The target is a bifunctional inhibitor/plant lipid transfer protein/seed storage helical domain-containing protein from Mesangiospermae.

Target sequence (residues unprefixed): MAIMNINSMMVLAFFAMTGILISSDHVARGQGCQGDLQGLITQCARFVQRAGPQKDPSQECCSVIKSVDIPCVCKYITGEIEAVVDMGKVVHVAASCGKPLDHGMKCGSYTVP

Starting antibody Fv (heavy chain H: and light chain L:, each numbered sequentially): VH: QVQLQESGPGLVKPSETLSLTCTVSGFSVSGGYWHWVRQAPGKGLEWLGVILSNGYPIYNTPFTSRLTISVDTSKNQFSLKLSSVTAADTAVYYCARSREQYLDHWGQGTLVTVSS VL: EIVLTQSPDFQSVTPKEKVTITCRASQSNLKLLHWYQQKPDQSPKLLIKHASTLVSGIPSRFSGSGSGTDFTLTINSLEAEDAATYYCQQGSSMLWTFGQGTKLEIK

Predicted complex (target, then binder):
């Protein structure tokens, strides 16, 4: 499988999720992060939004969390995402789903306490 | 100054894939956040999804199984593919750019009709 | 999903009158609520960003207010050219939504 530069990894991740590439699998490979990333958004976004109180995640959200490499995803969080996602809630959700994030880990510009 | 222009077939048969391209001028596609929005005749605006500057797409929930948004940096374009279309997918399709969580530039829109 | 409900769906208005359009969000919002105008056969145009900030080049008769769940677009002295459909849009979630729209017609 040909590896493009890092800036193009997101396009390859998209292809990997949608089916067989010309020379590779359909996993979300653009950034090298494993798991159902669209499912993460659809099932968990409401638990990590900045507006409103902190809530414990649903079982559906936790199921997706267990399949996703969250530390990997955190490396690619953009400022546009940080504007609408509360990173403290991300830490809470991950812990509640049995996948606590390591102290000192960076998630976008946020450092896990 | 940023300009966006949609292009693609105006007629698509049911069960086929709707495919559109947005050509961006005056700004690098790799530096922005690029959206597709549609509007069925006589109806309101419907957000379809976005592709982020790092190339990661986010799709609205009803479209997660059918929608594909991608970027071609060499042509300064981004695209939409919507598979398995029906008459309910007939709409004007807009491409747009966002900043600060709002859409500041829109294409002129292109009507796509799904019909036998 | 954050549902945006606009009121009214439709209003027939007379020039020079004050028009108020509301947008109610199903969940609290961080003022990442924006207003667009769409004239017939045209693309939407941004009017108000962040609930209350008037976009450069938009006439001062337009204003926006609100926070939390209740937001308002006001046209203080309606002009004939303001006949259009108006949409609110939230960007507080990674999954964006628009209100259903409010159509203003001139009597």
């Amino acid at each position: 499988m040909a590896i493009m530069n890092i800036n193009s990894m997101m396009v390859l991740a998209f292809f990997a999720m949608t089916g067989i590439l010309i020379s590779s699998d359909h996993v979300a490979r653009g950034q090298g992060c494993q798991g159902d990333l669209q499912g993460l958004i659809t099932q968990c976004a409401r638990f990590v939004q900045r507006a409103g109180p902190q809530k414990d995640p649903s079982q559906e959200c936790c199921s997706v969390i267990k399949s996703v490499d969250i530390p990997c995803v955190c490396k690619y969080i953009t400022g546009e995402i940080e504007a609408v996602v509360d990173m403290g809630k991300v830490v809470h959700v991950a812990a509640s789903c049995g996948k606590p994030l390591d102290h000192g880990m960076k998630c976008g510009s946020y450092t896990v306490p | 100054q940023v300009q966006l222009q949609e292009s693609g077939p105006g007629l698509v048969k049911p069960s086929e894939t709707l495919s559109l391209t947005c050509t961006v001028s005056g700004f690098s596609v790799s530096g922005g956040y690029w959206h597709w929005v549609r509007q069925a005749p006589g109806k309101g605006l419907e957000w379809l999804g976005v592709i982020l500057s790092n190339g990661y797409p986010i799709y609205n929930t009803p479209f997660t199984s059918r929608l594909t948004i991608s970027v071609d940096t060499s042509k300064n374009q981004f695209s939409l593919k919507l598979s398995s279309v029906t008459a309910a997918d007939t709409a004007v399709y807009y491409c747009a750019r966002s900043r600060e969580q709002y859409l500041d530039h829109w294409g002129q829109g292109t009507l796509v009709t799904v019909s036998s | 999903e954050i549902v945006l409900t606009q009121s009214p769906d439709f209003q027939s208005v007379t020039p020079k009158e004050k028009v108020t359009i509301t947008c109610r969000a199903s969940q609290s919002n961080l003022k990442l609520l924006h207003w667009y105008q769409q004239k017939p056969d045209q693309s939407p145009k941004l009017l108000i960003k962040h609930a209350s900030t008037l976009v450069s080049g938009i006439p001062s008769r337009f204003s926006g207010s609100g926070s939390g769940t209740d937001f308002t677009l006001t046209i203080n002295s309606l002009e004939a050219e303001d006949a259009a459909t108006y949409y609110c849009q939230q960007g507080s979630s990674m999954l964006w939504t628009f209100g259903q729209g409010t159509k203003l017609e001139i009597k």

All structures and effects on binding described here are computed predictions rather than measurements.

## Design 1: H:G55→I

H:G55, in CDR-H2, has no stable contact with the target. Replacing it with isoleucine gives a far poorer predicted binder, so the starting Fv remains the parent sequence. The variant cannot be placed reliably on the target; the loop may need glycine's small size or backbone freedom.

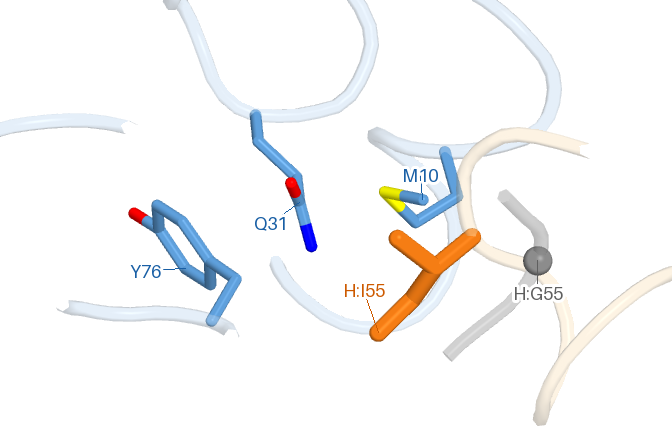
H:G55→I overlaid on the earlier pose, with the old residue gray, the new orange, and target M10, Q31 and Y76 blue. These views use one predicted model apiece and draw its polar contacts as dashes; only those that persist from model to model count as bonds in the text.

## Design 2: H:Y56→L

The neighboring H:Y56 lies against target L37 and I41 and hydrogen-bonds to the L37 backbone. With leucine here, predicted affinity rises, and this design becomes the parent sequence. H:L56 touches Q31 instead, while L:M94 loses contact with I81. These exchanges do not readily explain the gain, though a smaller side chain may be easier to accommodate.

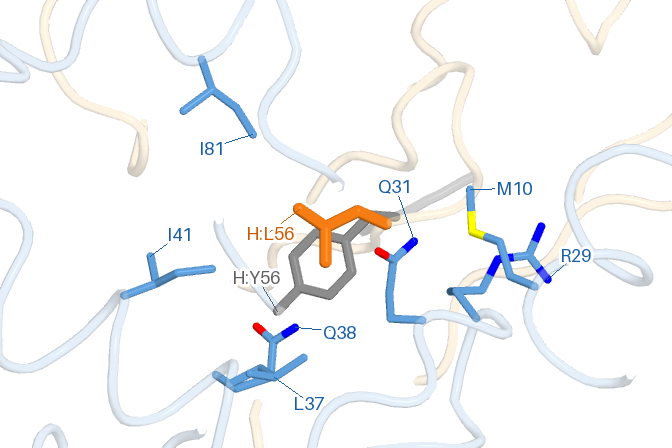
H:Y56→L with target residues including Q31, L37, Q38 and I41.

## Design 3: H:G55→S

In the new parent sequence, H:G55 grazes target R29 and Q31. The predicted effect of serine is strongly negative, and no dependable binding pose emerges. That so small a side chain is disfavored suggests a backbone conformation suited to glycine.

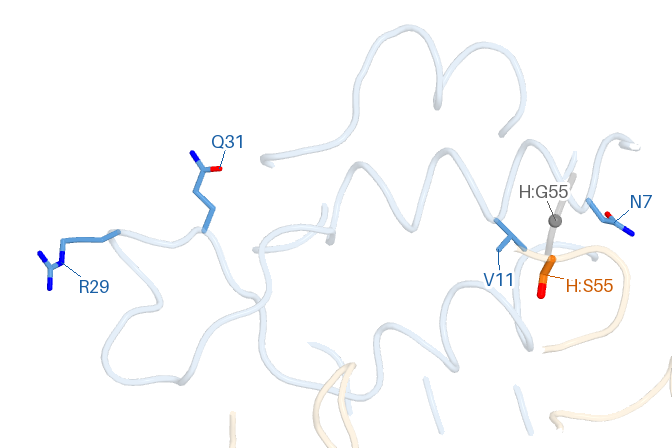
H:G55→S with target N7, V11, R29 and Q31.

## Design 4: L:S92→R

Arginine replaces L:S92, a CDR-L3 residue in marginal contact with target V84. Predicted affinity falls sharply. The modelled complex is too uncertain to assign contacts, but a long, charged side chain plausibly fits badly beside a nonpolar valine.

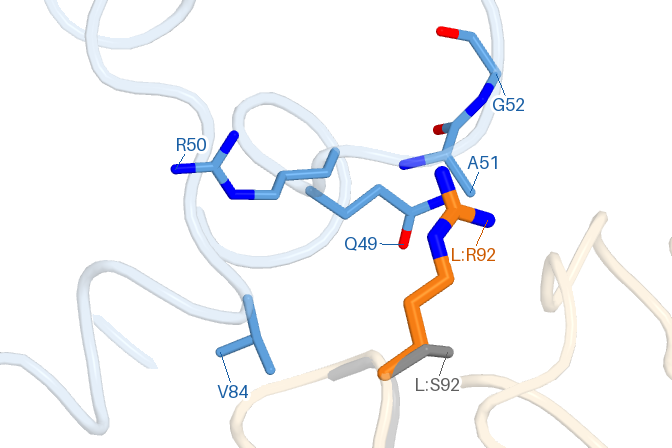
L:S92→R overlaid on the earlier pose, with target Q49, R50, A51, G52 and V84.

## Design 5: H:I51→F

H:I51 in CDR-H2 does not consistently touch the target. Mutation to phenylalanine is expected to hurt. The ring reaches target V27, so the contacts alone do not account for the loss; its bulk may disturb packing at the base of the loop.

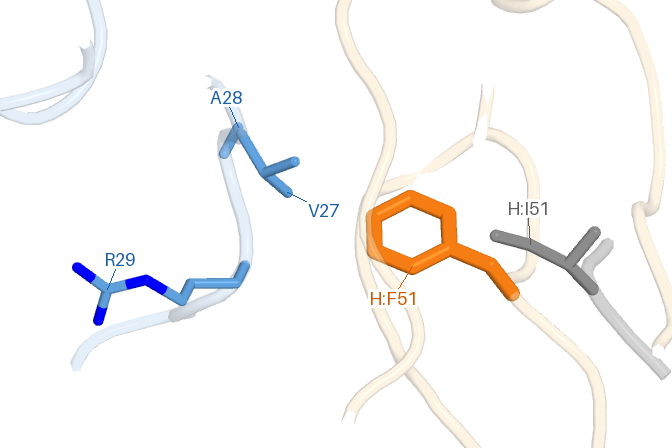
H:I51→F with target V27, A28 and R29.

## Design 6: L:L95→W

L:L95 in CDR-L3 rests on I41, a helical residue of the target. The tryptophan variant is a much poorer predicted binder, with no well-defined bound arrangement. The indole is probably too large for the space that leucine occupies against the helix.

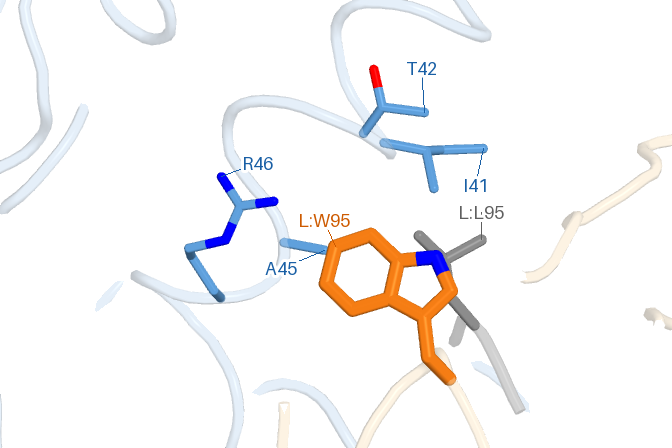
L:L95→W with target I41, T42, A45 and R46.

## Design 7: L:Q27→L

L:Q27 in CDR-L1 forms a hydrogen bond with Q49 in a target loop. Leucine leaves predicted affinity about the same, and the parent sequence is retained. The hydrogen bond gives way to nonpolar contact with A51, and L:L30 no longer lies against R50. The new packing may roughly offset these losses.

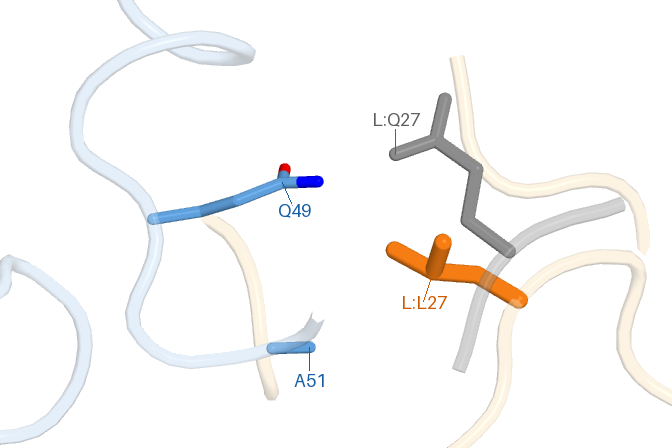
L:Q27→L with target Q49 and A51.

## Design 8: H:Y59→E

H:Y59 in CDR-H2 sits against target Q38 and hydrogen-bonds to it through its own backbone. Glutamate is expected to hurt severely, and the resulting pose is unreliable. Since glutamate could in principle make the same backbone bond, the likelier cause is the missing ring or the added charge.

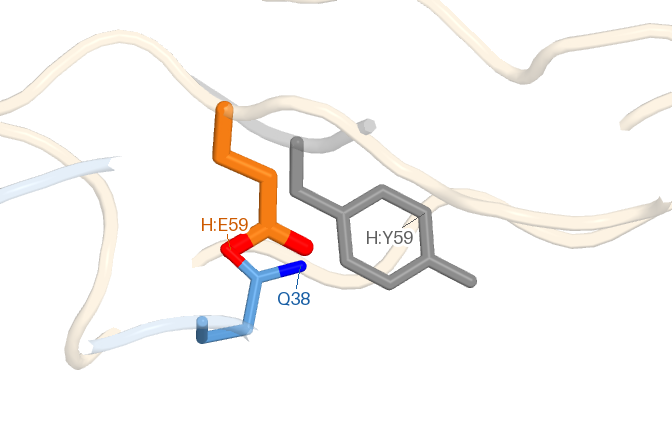
H:Y59→E with target Q38.

## Design 9: H:L52→V

H:L52 in CDR-H2 makes hydrophobic contact with target I81. Shortening it to valine has a negative predicted effect. H:V52 has no stable target contact, and the pose shifts. Hydrogen bonds form from H:Y33 to T78 and from the H:E100 backbone to E80, while those from H:N54 to the Y76 backbone and from H:Q101 to the E80 side chain disappear. Leucine's reach to I81 probably helps to seat the loop.

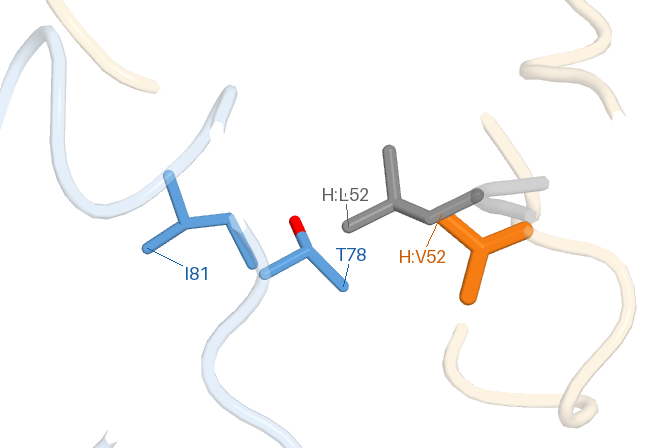
H:L52→V with target T78 and I81.

## Design 10: H:Q101→N

H:Q101 in CDR-H3 hydrogen-bonds to both the backbone and the side chain of target E80 and leans on V84. With asparagine, one methylene shorter, predicted affinity falls. H:N101 only brushes E80, A83 and V84. In the altered pose, H:S98 bonds to E80 and L:M94 meets I81, but H:T61 leaves T42. The amide apparently needs glutamine's length to engage this helix.

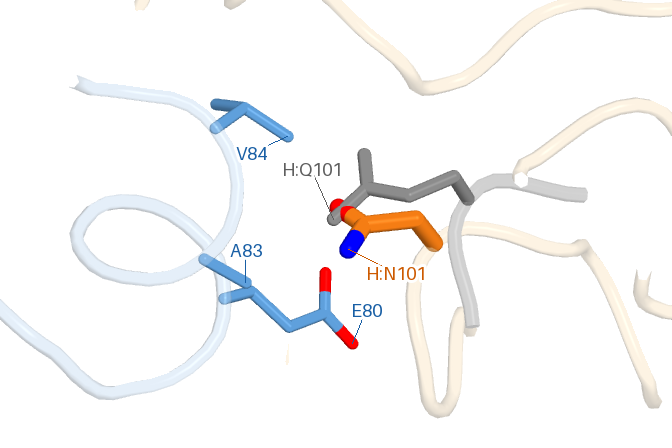
H:Q101→N with target E80, A83 and V84.

## Design 11: H:S53→K

Lysine replaces H:S53, a CDR-H2 residue without a persistent target contact. The predicted effect is neutral, and the mutation is not carried forward. Lysine likewise finds no steady partner, which suggests that it faces solvent.

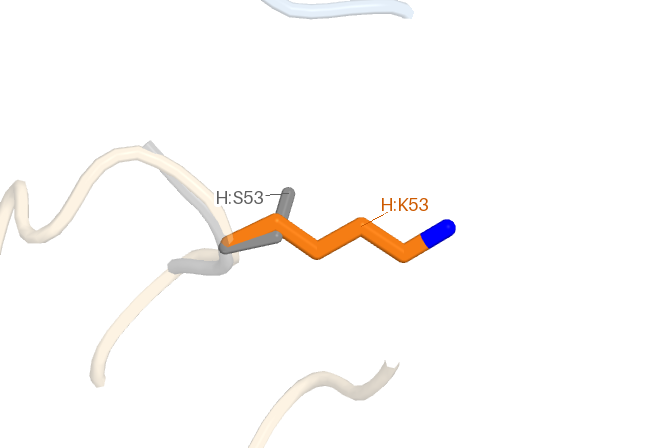
H:S53→K, with no target residue near enough to be drawn.

## Design 12: H:G55→Y

This design puts tyrosine in place of H:G55, which lightly touches target R29 and Q31. It is a far poorer predicted binder, and its position on the target is unresolved. Aliphatic, small polar and aromatic replacements all fare alike, pointing to a requirement for glycine itself.

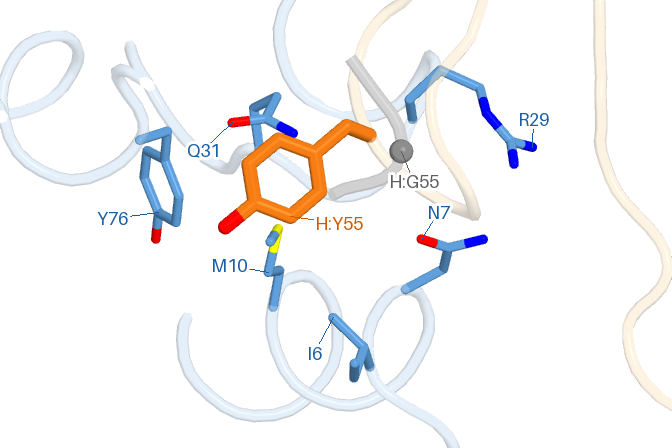
H:G55→Y overlaid on the earlier pose, with target residues including M10, R29, Q31 and Y76.

## Design 13: L:M94→L

L:M94 in CDR-L3 contacts target I41, A45 and V85. Leucine is expected to help, and the mutation enters the parent sequence. L:L94 keeps I41 and V85, gives up A45, and adds I81 and V84. Its branched, less flexible side chain seems a closer match to the hydrophobic patch where these target helices meet.

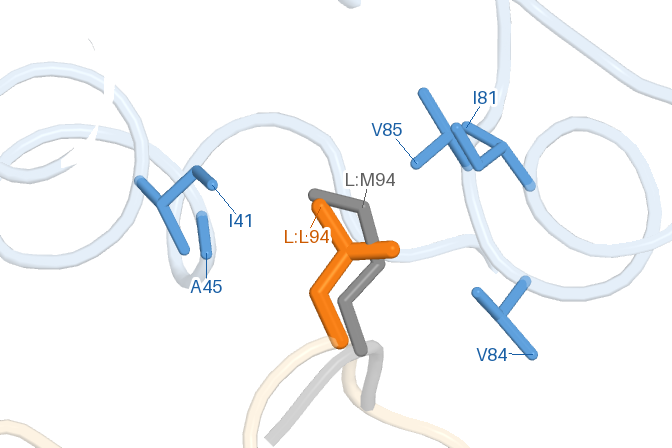
L:M94→L with target I41, A45, I81, V84 and V85.

## Design 14: H:Y33→S

H:Y33 in CDR-H1 lies against target E80. The serine variant is a better predicted binder and becomes the parent sequence. H:S33 hydrogen-bonds to E80, and as the pose adjusts, H:N54 gains contact with T78 while H:Q101 loses its bond to the E80 side chain. A short hydroxyl donor may suit the carboxylate better than a bulky ring, although the repositioning could also contribute.

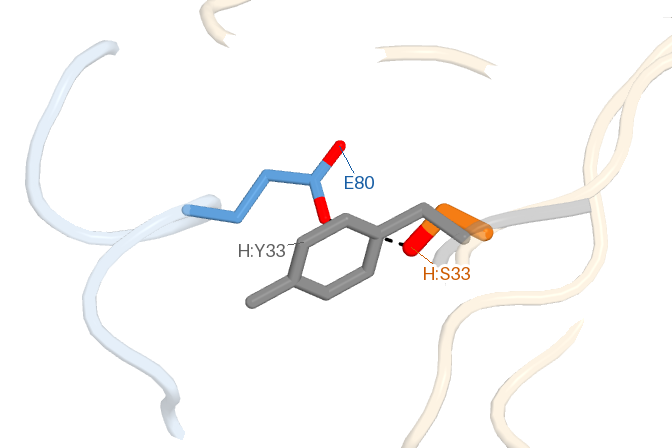
H:Y33→S with target E80.

## Design 15: H:S53→K

H:S53 still lacks a stable target contact in the updated parent sequence, and is again mutated to lysine. Predicted affinity is essentially unchanged, so serine stays. H:K53 now skims E80, presumably too loosely for the opposite charges to bring a benefit.

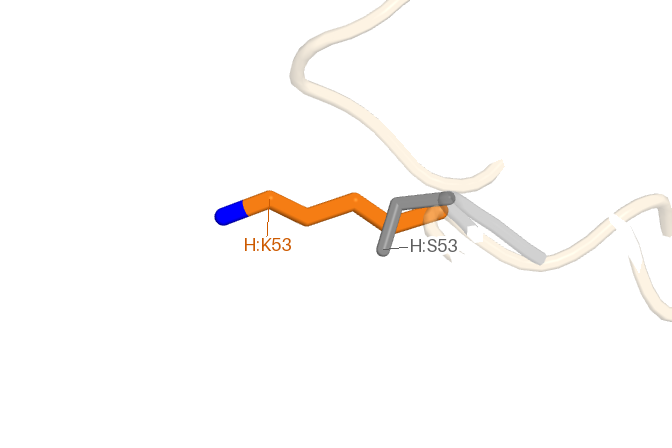
H:S53→K with the earlier binder overlaid on the new pose, and no target residue near enough to be drawn.

## The best design and the target's preferences

Design 14 is the best overall. It combines H:Y56→L, L:M94→L and H:Y33→S, is a far better predicted binder than the starting Fv, and has a confidently modelled interface.

Its sequence is: VH: QVQLQESGPGLVKPSETLSLTCTVSGFSVSGGSWHWVRQAPGKGLEWLGVILSNGLPIYNTPFTSRLTISVDTSKNQFSLKLSSVTAADTAVYYCARSREQYLDHWGQGTLVTVSS VL: EIVLTQSPDFQSVTPKEKVTITCRASQSNLKLLHWYQQKPDQSPKLLIKHASTLVSGIPSRFSGSGSGTDFTLTINSLEAEDAATYYCQQGSSLLWTFGQGTKLEIK

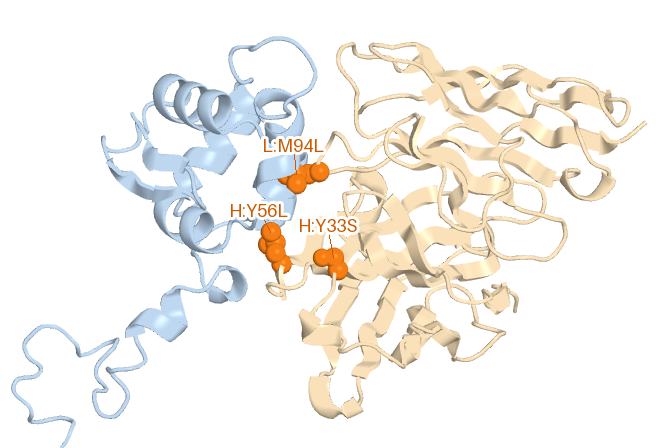
The whole final complex, with the target pale blue, the binder pale orange, and side chains that differ from the start as orange spheres.

The predictions favor medium-sized aliphatic side chains against the target's hydrophobic patch of I41, I81, V84 and V85. L:L94 spans the patch, H:L52 reaches I81, and L:L95 and the unvaried H:I58 cover I41. Leucine is also preferred to tyrosine at H:56, although it has no steady contact in the final complex.

Around this patch, the predictions favor polar groups of suitable length: serine at H:33 for the E80 side chain and glutamine at H:101 for its backbone. H:N54 bonds to the Y76 backbone, while Q38 is held by the backbones of H:P57 and H:Y59 and by packing against that tyrosine. H:53 tolerates lysine and L:27 tolerates leucine, with no predicted gain.

The mutations to avoid, according to these predictions, are those that replace H:G55, put large aromatics at H:51 or L:95, shorten H:L52 or H:Q101, or introduce glutamate at H:59 or arginine at L:92.